Side-chain swaps in a nanobody against an archaeal core-binding domain

The target was a core-binding (CB) domain-containing protein from Candidatus Bathyarchaeota archaeon.

Target sequence: MAFDKLYDYRERLERSIRRIKGMPNASYALRFLEHLTSLGLSAARISKYAALLPVILRLFEGKDLAKVTREDVERAVAWINQQPYAESTNQDVKHILKKLIQYVKCGSCTDGTPIPPESV

Starting nanobody, numbered sequentially along the chain: EVQLLESGGGLVQPGGSLRLSCAASGRTSSIILMAWFRQAPGKERELVSEIDNGGSTNYADSVKGRFTISRDNSKNTLYLQMNSLKPEDTAVYYCNALRFSSGTLESYWGQGTLVTVSS

Predicted starting complex, target first:
Amino acid sequence: MAFDKLYDYRERLERSIRRIKGMPNASYALRFLEHLTSLGLSAARISKYAALLPVILRLFEGKDLAKVTREDVERAVAWINQQPYAESTNQDVKHILKKLIQYVKCGSCTDGTPIPPESV
Amino acid sequence: EVQLLESGGGLVQPGGSLRLSCAASGRTSSIILMAWFRQAPGKERELVSEIDNGGSTNYADSVKGRFTISRDNSKNTLYLQMNSLKPEDTAVYYCNALRFSSGTLESYWGQGTLVTVSS
């Protein structure tokens, strides 16, 4: 029992990476996670992003993320807002969506990165 | 292509202390988690402690309060300070690094350093 808590992030990350690899647009999400690693995000934060990315990727299964339009993002946000999510989960999913699109369009998601119109 | 080199193991009496070191070289910038594992004779390898790239640490209950994991980023070196050692701590201690690159989680292991706690 005590050891389950200690290695939880490794197992959670492995499961999340496996799920992502089975989805359209997986390469963007995986490069995004690698980018977050280079920015020094904690293992807990990287694990949370990885766990929520499949939700986001499903919203864009029919479209290359590089070609996502503002209208596409608005539809995704509307869908997210209609889910029975806790407020914190709702905010997390939308935040991660914004950062993913910022990364895909601009190559970075740091505070100084230009915000593409699609990320609003 | 991460290489890990452990040192600092040895024979020590109960109640004694040892400091293990693990020097990391190669493509270290994409390491997200470093850890110490140990394996006692006849048992499965178990996680002892870990530290992530943000500096957060976790410890197995059996070592909490006695062991301290740390890293020196300027030397790319992971440490395990082991105090109040018990015979139950006797094991081969392994350094581990978890690297995320090119969409893949890669786990790298050192060759291990033996710690023996005995009268």

All structures and outcomes here came from computational prediction, and none was measured.

In the first trial, Ser102Asp/Gly103Asp in CDR3 was disfavored by the calculation. The backbones of Ser102 and Gly103 had hydrogen-bonded to target Glu34 and Lys21, respectively, but the variant could not be placed reliably. Two new carboxylates near Glu34 may have been repelled, and replacing glycine may have restricted the loop.

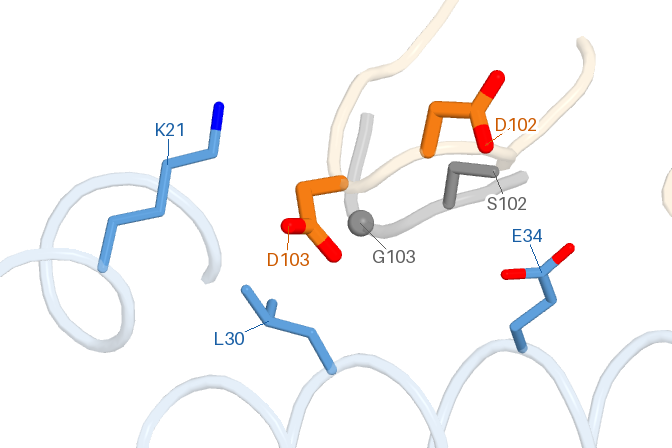
Ser102Asp and Gly103Asp near target Lys21, Leu30 and Glu34, with old side chains in gray, new ones in orange and target residues in blue. Here and below, any dashes link polar atoms that lie close in one sampled model; a bond that most other predictions lack is treated as absent in the text.

Ile32Leu/Ser101Asn scored above the starting design and became the parent sequence. In CDR1, Ile32 had rested against target Thr37 alone, whereas Leu32 also reached Ala43 and Ile46. Leucine branches farther from the backbone, which probably suited this largely nonpolar patch. In CDR3, Asn101 lost serine's hydrogen bond to target Glu34, while the binder's Asn53 gained one to the backbone of target Thr37. Leu32 was the likelier contributor, though it was not tested alone.

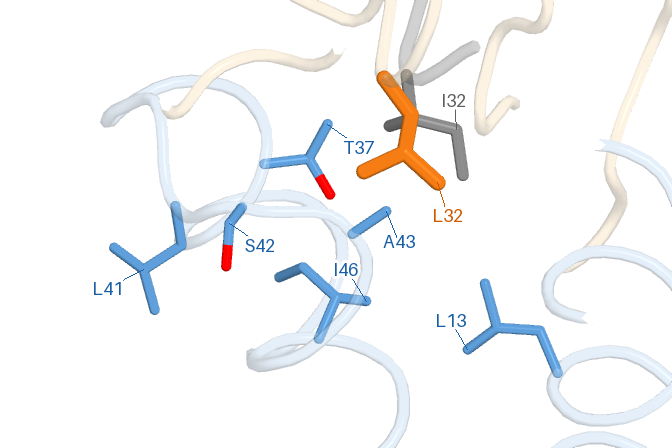
Ile32Leu with target Thr37, Ala43, Ile46 and nearby residues.

Computed binding went down with Tyr59Glu/Leu105Ala. Tyr59 in CDR2 had no consistent target contact, but Leu105 in CDR3 had lain against target Arg10 and Leu13. No dependable complex emerged, plausibly because alanine was too short to cover that helix surface, although the added charge at 59 could also have mattered.

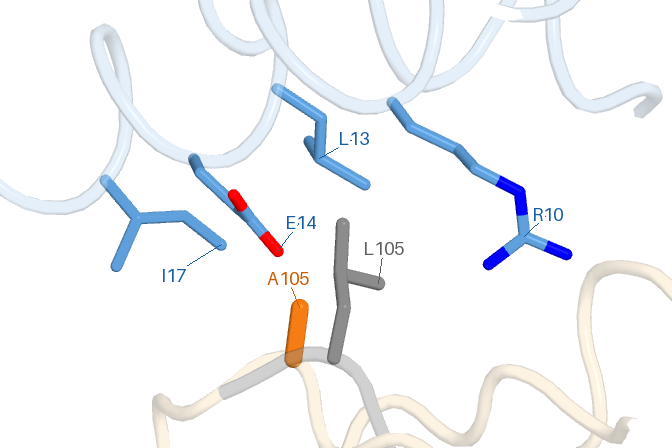
Leu105Ala beside target Arg10, Leu13, Glu14 and Ile17.

Ile31Ser/Ala35Ile/Leu105Phe was predicted to be deleterious, and its position on the target was uncertain. In CDR1, Ile31 had only grazed target Thr37, and Ala35 had made no regular contact. A rigid phenyl ring may have fitted poorly in leucine's place against target Arg10 and Leu13, or the bulkier Ile35 may have disturbed the nanobody itself.

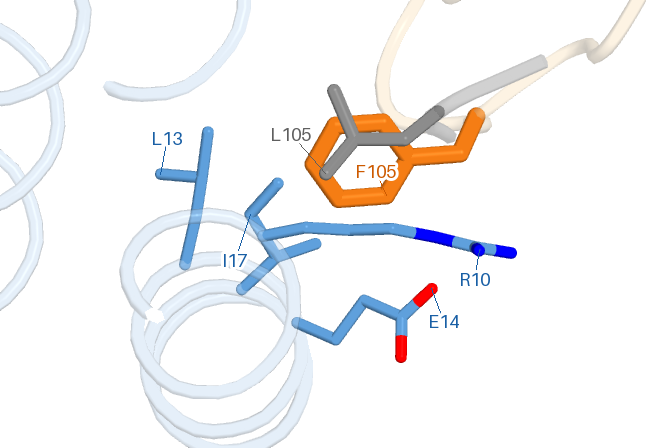
Leu105Phe beside target Arg10, Leu13, Glu14 and Ile17.

Glu50Tyr/Phe100Lys/Ser102Asp scored far below the parent sequence, leaving no credible binding arrangement. Glu50 in CDR2 had contacted target Leu6 and hydrogen-bonded to its backbone. Phe100 in CDR3 had spanned target Ile17, Leu33, Glu34 and Thr37, a partly hydrophobic surface where lysine's charge would probably be costly to bury. Asp102 again put an acid near target Glu34, so there were several possible causes.

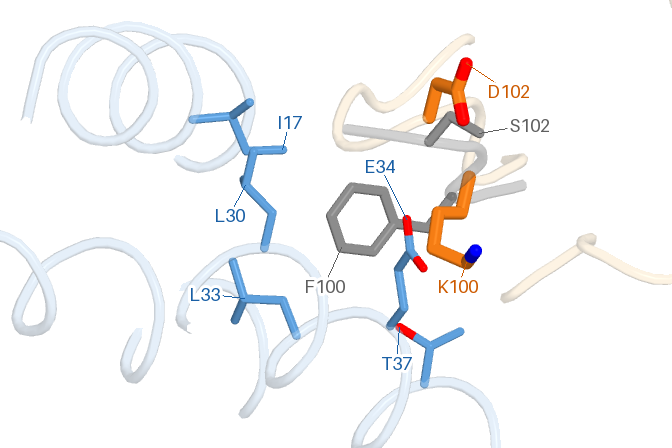
Phe100Lys and Ser102Asp near target Ile17, Leu33, Glu34 and Thr37.

The CDR3 swaps Phe100Leu/Asn101Thr/Ser107Asp were predicted to be neutral and were not kept. Of phenylalanine's four partners, Leu100 retained only target Leu33, and Thr101 stayed as peripheral as asparagine had been. Asp107, however, turned a slight contact with target Arg10 into a salt bridge, and the binder's Ser102 gained a hydrogen bond to target Glu34. These polar gains may have offset the lost packing.

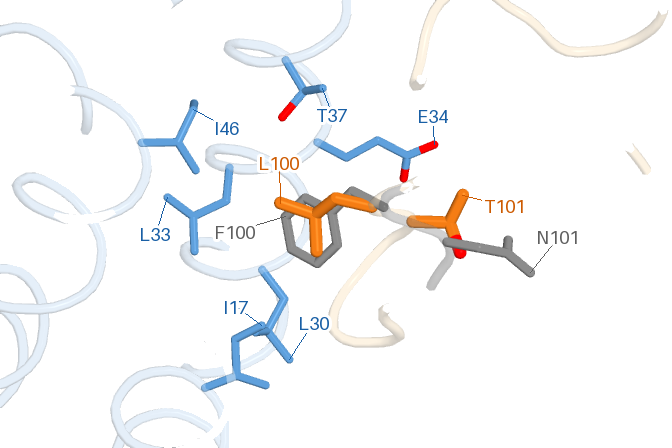
Phe100Leu and Asn101Thr near target Ile17, Leu33, Glu34 and Thr37.

The calculation strongly disfavored Leu32Ser/Leu105Val and could not settle on a complex. Small, polar serine replaced the leucine covering target Thr37, Ala43 and Ile46, while shorter valine replaced the one against target Arg10 and Leu13. Two hydrophobic contacts were probably weakened at once.

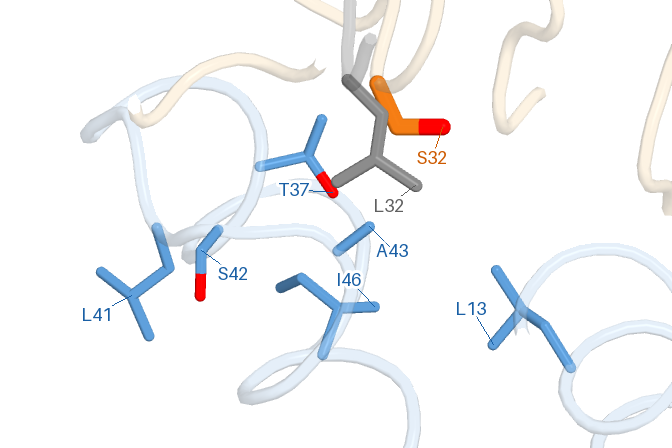
Leu32Ser with target Thr37, Ala43, Ile46 and nearby residues.

With Asn58Asp/Phe100Gln, computed binding fell sharply and the placement became unreliable. Asn58 in CDR2 had only brushed target Lys5, so the more evident loss was the Phe100 ring. Glutamine's polar amide was presumably a poor substitute against target Ile17 and Leu33, though Asp58 may have shared the blame.

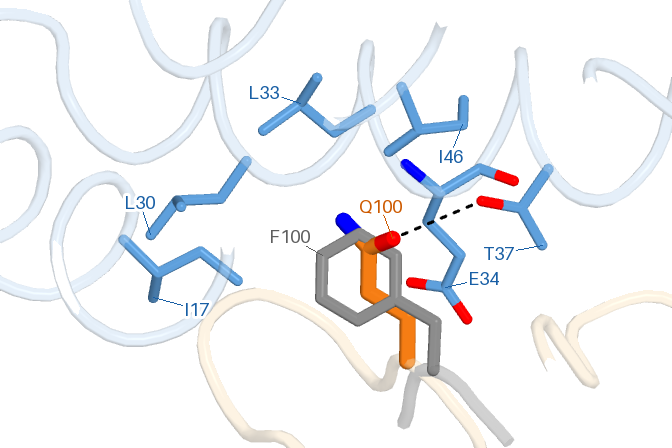
Phe100Gln near target Ile17, Leu33, Glu34 and Thr37.

Asp52Asn/Asn58Tyr in CDR2 was predicted to be strongly deleterious, with no trustworthy model of the complex. Asp52 had sat against target Ser42 and Ala43 and hydrogen-bonded to the Ala43 backbone. A carboxylate suits exposed backbone NH groups at the start of a helix, and a neutral amide may have served less well. Alternatively, tyrosine may have been too large near target Lys5.

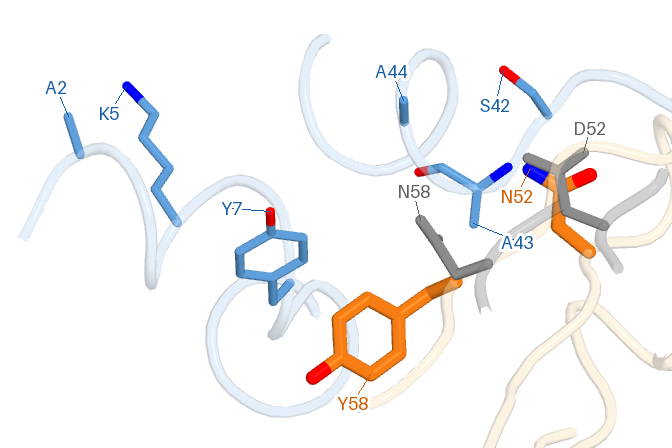
Asp52Asn and Asn58Tyr near target Lys5, Tyr7, Ser42 and Ala43.

Ser30Leu/Leu33Phe/Ser102Arg was favored by the calculation and became the new parent sequence. In CDR1, Ser30 had hardly reached target Thr37, but Leu30 lay along Glu34, Thr37 and Ser38. Phe33 exchanged leucine's contact with target Leu6 for contacts with Tyr9, Arg10 and Ala43. Arg102 lost the backbone hydrogen bond to target Glu34 and formed no salt bridge, so broader CDR1 packing seemed the likelier explanation. The binder's Asn53 also took over from Asp52 in contacting target Ser42 and bonding to the Ala43 backbone.

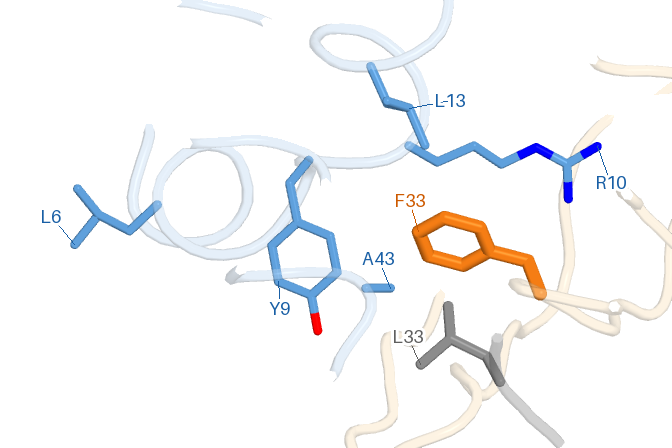
Leu33Phe among target Leu6, Tyr9, Arg10, Leu13 and Ala43.

Leu32Asp/Glu50Lys/Gly103Arg drove computed binding steeply down, and no convincing complex was found. Asp32 brought a charge to the patch formed by target Thr37, Ala43 and Ile46. Lys50 reversed a charge at the edge of target Arg10, inviting repulsion, and Arg103 replaced a glycine whose backbone now bonded to target Glu34. Any of the three could have contributed.

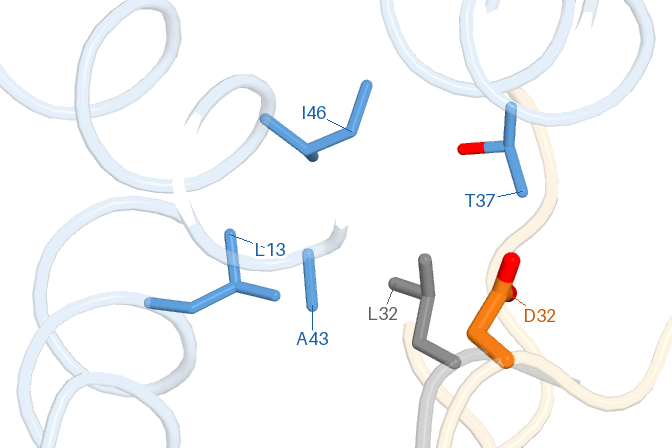
Leu32Asp, laid onto the earlier design's pose, with target Leu13, Thr37, Ala43 and Ile46.

Phe33Pro/Phe100Leu/Arg102Ser was heavily disfavored, and its binding mode was unresolved. It removed both the ring against target Tyr9, Arg10 and Ala43 and the ring against Ile17, Leu33, Glu34 and Thr37. Leu100 and Ser102 had appeared together in the neutral trial, which cast suspicion on Pro33, a residue that constrains the backbone. That earlier variant, however, had also carried the Asp107 salt bridge.

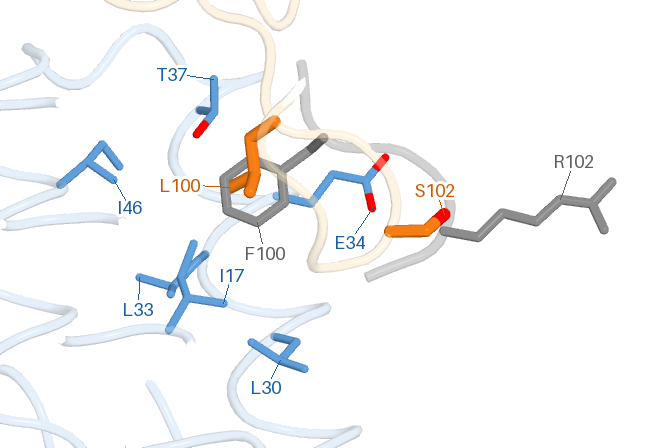
Phe100Leu and Arg102Ser near target Ile17, Leu33, Glu34 and Thr37.

Asn53His/Asn101Asp scored below the parent sequence. In CDR2, Asn53 had hydrogen-bonded to the backbones of target Leu41 and Ala43 and touched Ser42. His53 kept only the Leu41 bond and leaned toward target Thr37 and Gly40, while the binder's Leu32 lost its Thr37 contact. The compact amide apparently matched this loop better than a ring. Asp101 lost even the faint contact with target Glu34, possibly through repulsion.

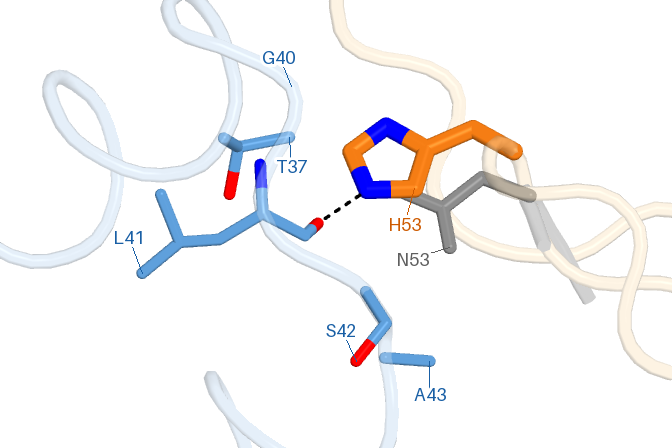
Asn53His beside target Thr37, Gly40, Leu41, Ser42 and Ala43.

Leu30Tyr/Thr104Ile lowered computed binding. Tyr30 still met target Glu34 and Ser38 but no longer Thr37, and Ile104 in CDR3 had less contact with target Lys21 than threonine had. The binder's Leu32 and Leu98 also lost contact with target Ala43 and Glu14, respectively. The larger side chains seemed to loosen the fit.

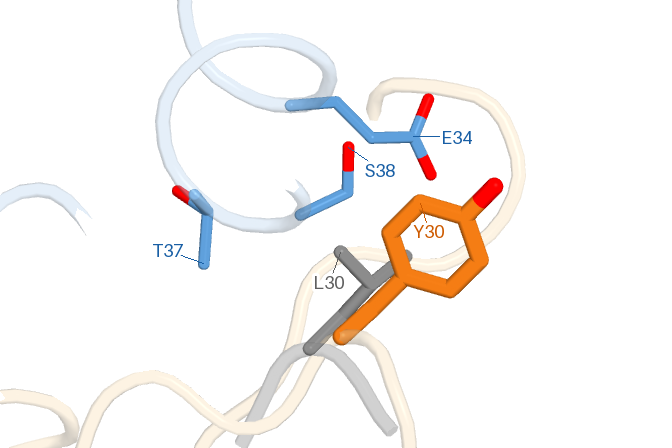
Leu30Tyr beside target Glu34, Thr37 and Ser38.

Tyr59Trp/Asn101Gly/Gly103His was predicted to be beneficial and was carried forward as the parent sequence. Trp59 rested against target Asp4, which tyrosine had only skimmed. His103 kept the backbone hydrogen bond to target Glu34, added another through its side chain and lay against Arg31. Gly101 stayed marginal, though its flexibility may have helped the loop settle. The binder's Thr104 also gained a hydrogen bond to target Lys21, and framework Phe37 met target Arg10. No swap could be credited individually.

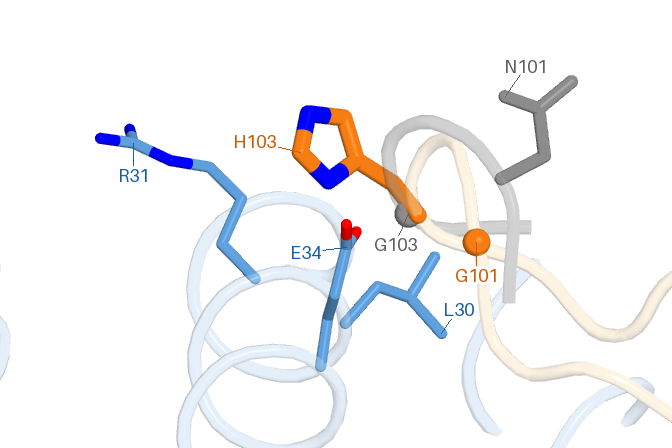
Gly103His and Asn101Gly near target Leu30, Arg31 and Glu34.

The calculation placed Leu30Tyr/Leu98Trp/Phe100Arg far below the parent sequence and gave no reliable complex. Tyrosine again replaced the leucine on target Thr37 and Ser38. In CDR3, tryptophan may have crowded target Arg10, where Leu98 had fitted, and Arg100 substituted a charge for the ring against target Ile17 and Leu33.

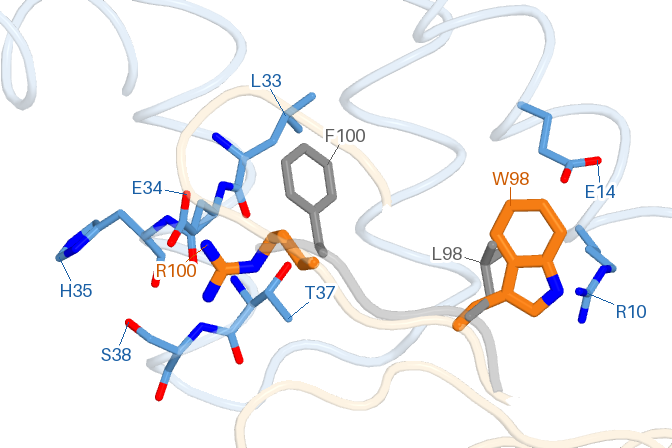
Phe100Arg and Leu98Trp, laid onto the earlier design's pose, near target Arg10, Glu14, Leu33, Glu34 and Thr37.

Leu30Arg/Leu98Val was disfavored. Arg30 kept leucine's contacts with target Thr37 and Ser38 and added a salt bridge to Glu34 and a hydrogen bond to Ser38. The shorter Val98, however, scarcely reached target Arg10. Elsewhere, the binder's Phe37 lost target Arg10, Leu32 lost target Ile46, and His103 lost its backbone bond to target Glu34. These losses apparently outweighed the new interactions.

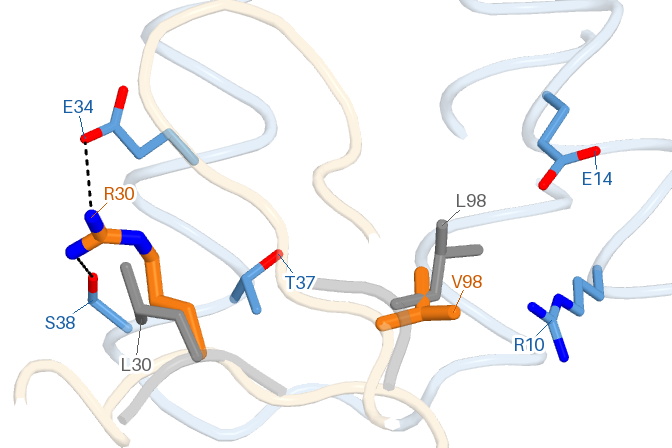
Leu30Arg and Leu98Val with target Arg10, Glu14, Glu34, Thr37 and Ser38.

Phe33Asn/Trp59Tyr/Gly101Ser was predicted to be highly deleterious. Asn33 hydrogen-bonded to target Tyr9 but gave up the ring's packing against Tyr9, Arg10 and Ala43. Tyr59 left target Asp4 for a glancing contact with Leu6, and Ser101 remained peripheral. The nanobody shifted, its Leu30, Phe37 and Asn53 losing target Thr37, Arg10 and Ser42, respectively. New contacts with target Leu6, Tyr7 and Ser42 evidently did not compensate.

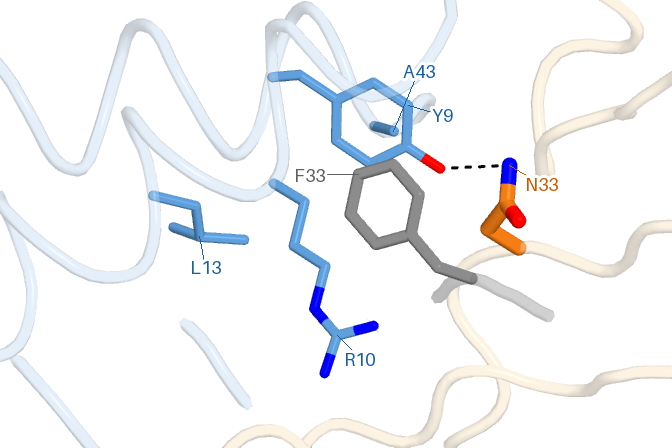
Phe33Asn among target Tyr9, Arg10, Leu13 and Ala43.

The best design overall was the parent sequence produced by Tyr59Trp/Asn101Gly/Gly103His. It differed from the start by Ser30Leu/Ile32Leu/Leu33Phe/Tyr59Trp/Ser101Gly/Ser102Arg/Gly103His and scored far above it, with a confidently predicted interface.

Final sequence: EVQLLESGGGLVQPGGSLRLSCAASGRTSLILFMAWFRQAPGKERELVSEIDNGGSTNWADSVKGRFTISRDNSKNTLYLQMNSLKPEDTAVYYCNALRFGRHTLESYWGQGTLVTVSS

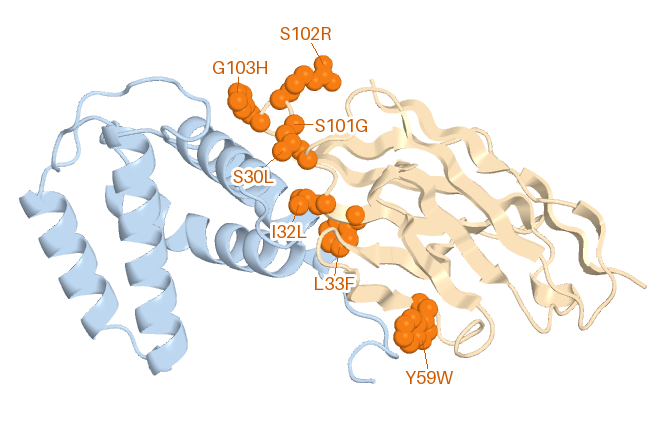
The final complex, with the target in pale blue, the binder in pale orange and side chains that differ from the start as orange spheres.

Because swaps were always made in groups, preferences at single positions remained inferences. The predictions favored hydrophobic coverage of the target's helices: binder Leu30 on target Thr37 and Ser38, Leu32 on Thr37, Ala43 and Ile46, and Phe33 on Tyr9, Arg10 and Ala43. In CDR3 they favored Leu98 against target Arg10, Phe100 across Ile17, Leu33, Glu34 and Thr37, and Leu105 along Leu13, Glu14 and Ile17.

Around that packing, the predictions favored polar groups that fitted specific partners: binder Asn53 for the backbone of target Leu41 and Ala43, His103 for Glu34, Thr104 for Lys21 and the unchanged Asn96 for Arg10. Trp59 supplied a broad ring against target Asp4.

The swaps to avoid, by these predictions, were polar or charged residues at binder positions 32, 33 and 100, acids at 101 to 103 near target Glu34, and smaller or bulkier replacements for Leu98 and Leu105. A new hydrogen bond or salt bridge did not improve computed binding when established packing was lost alongside it.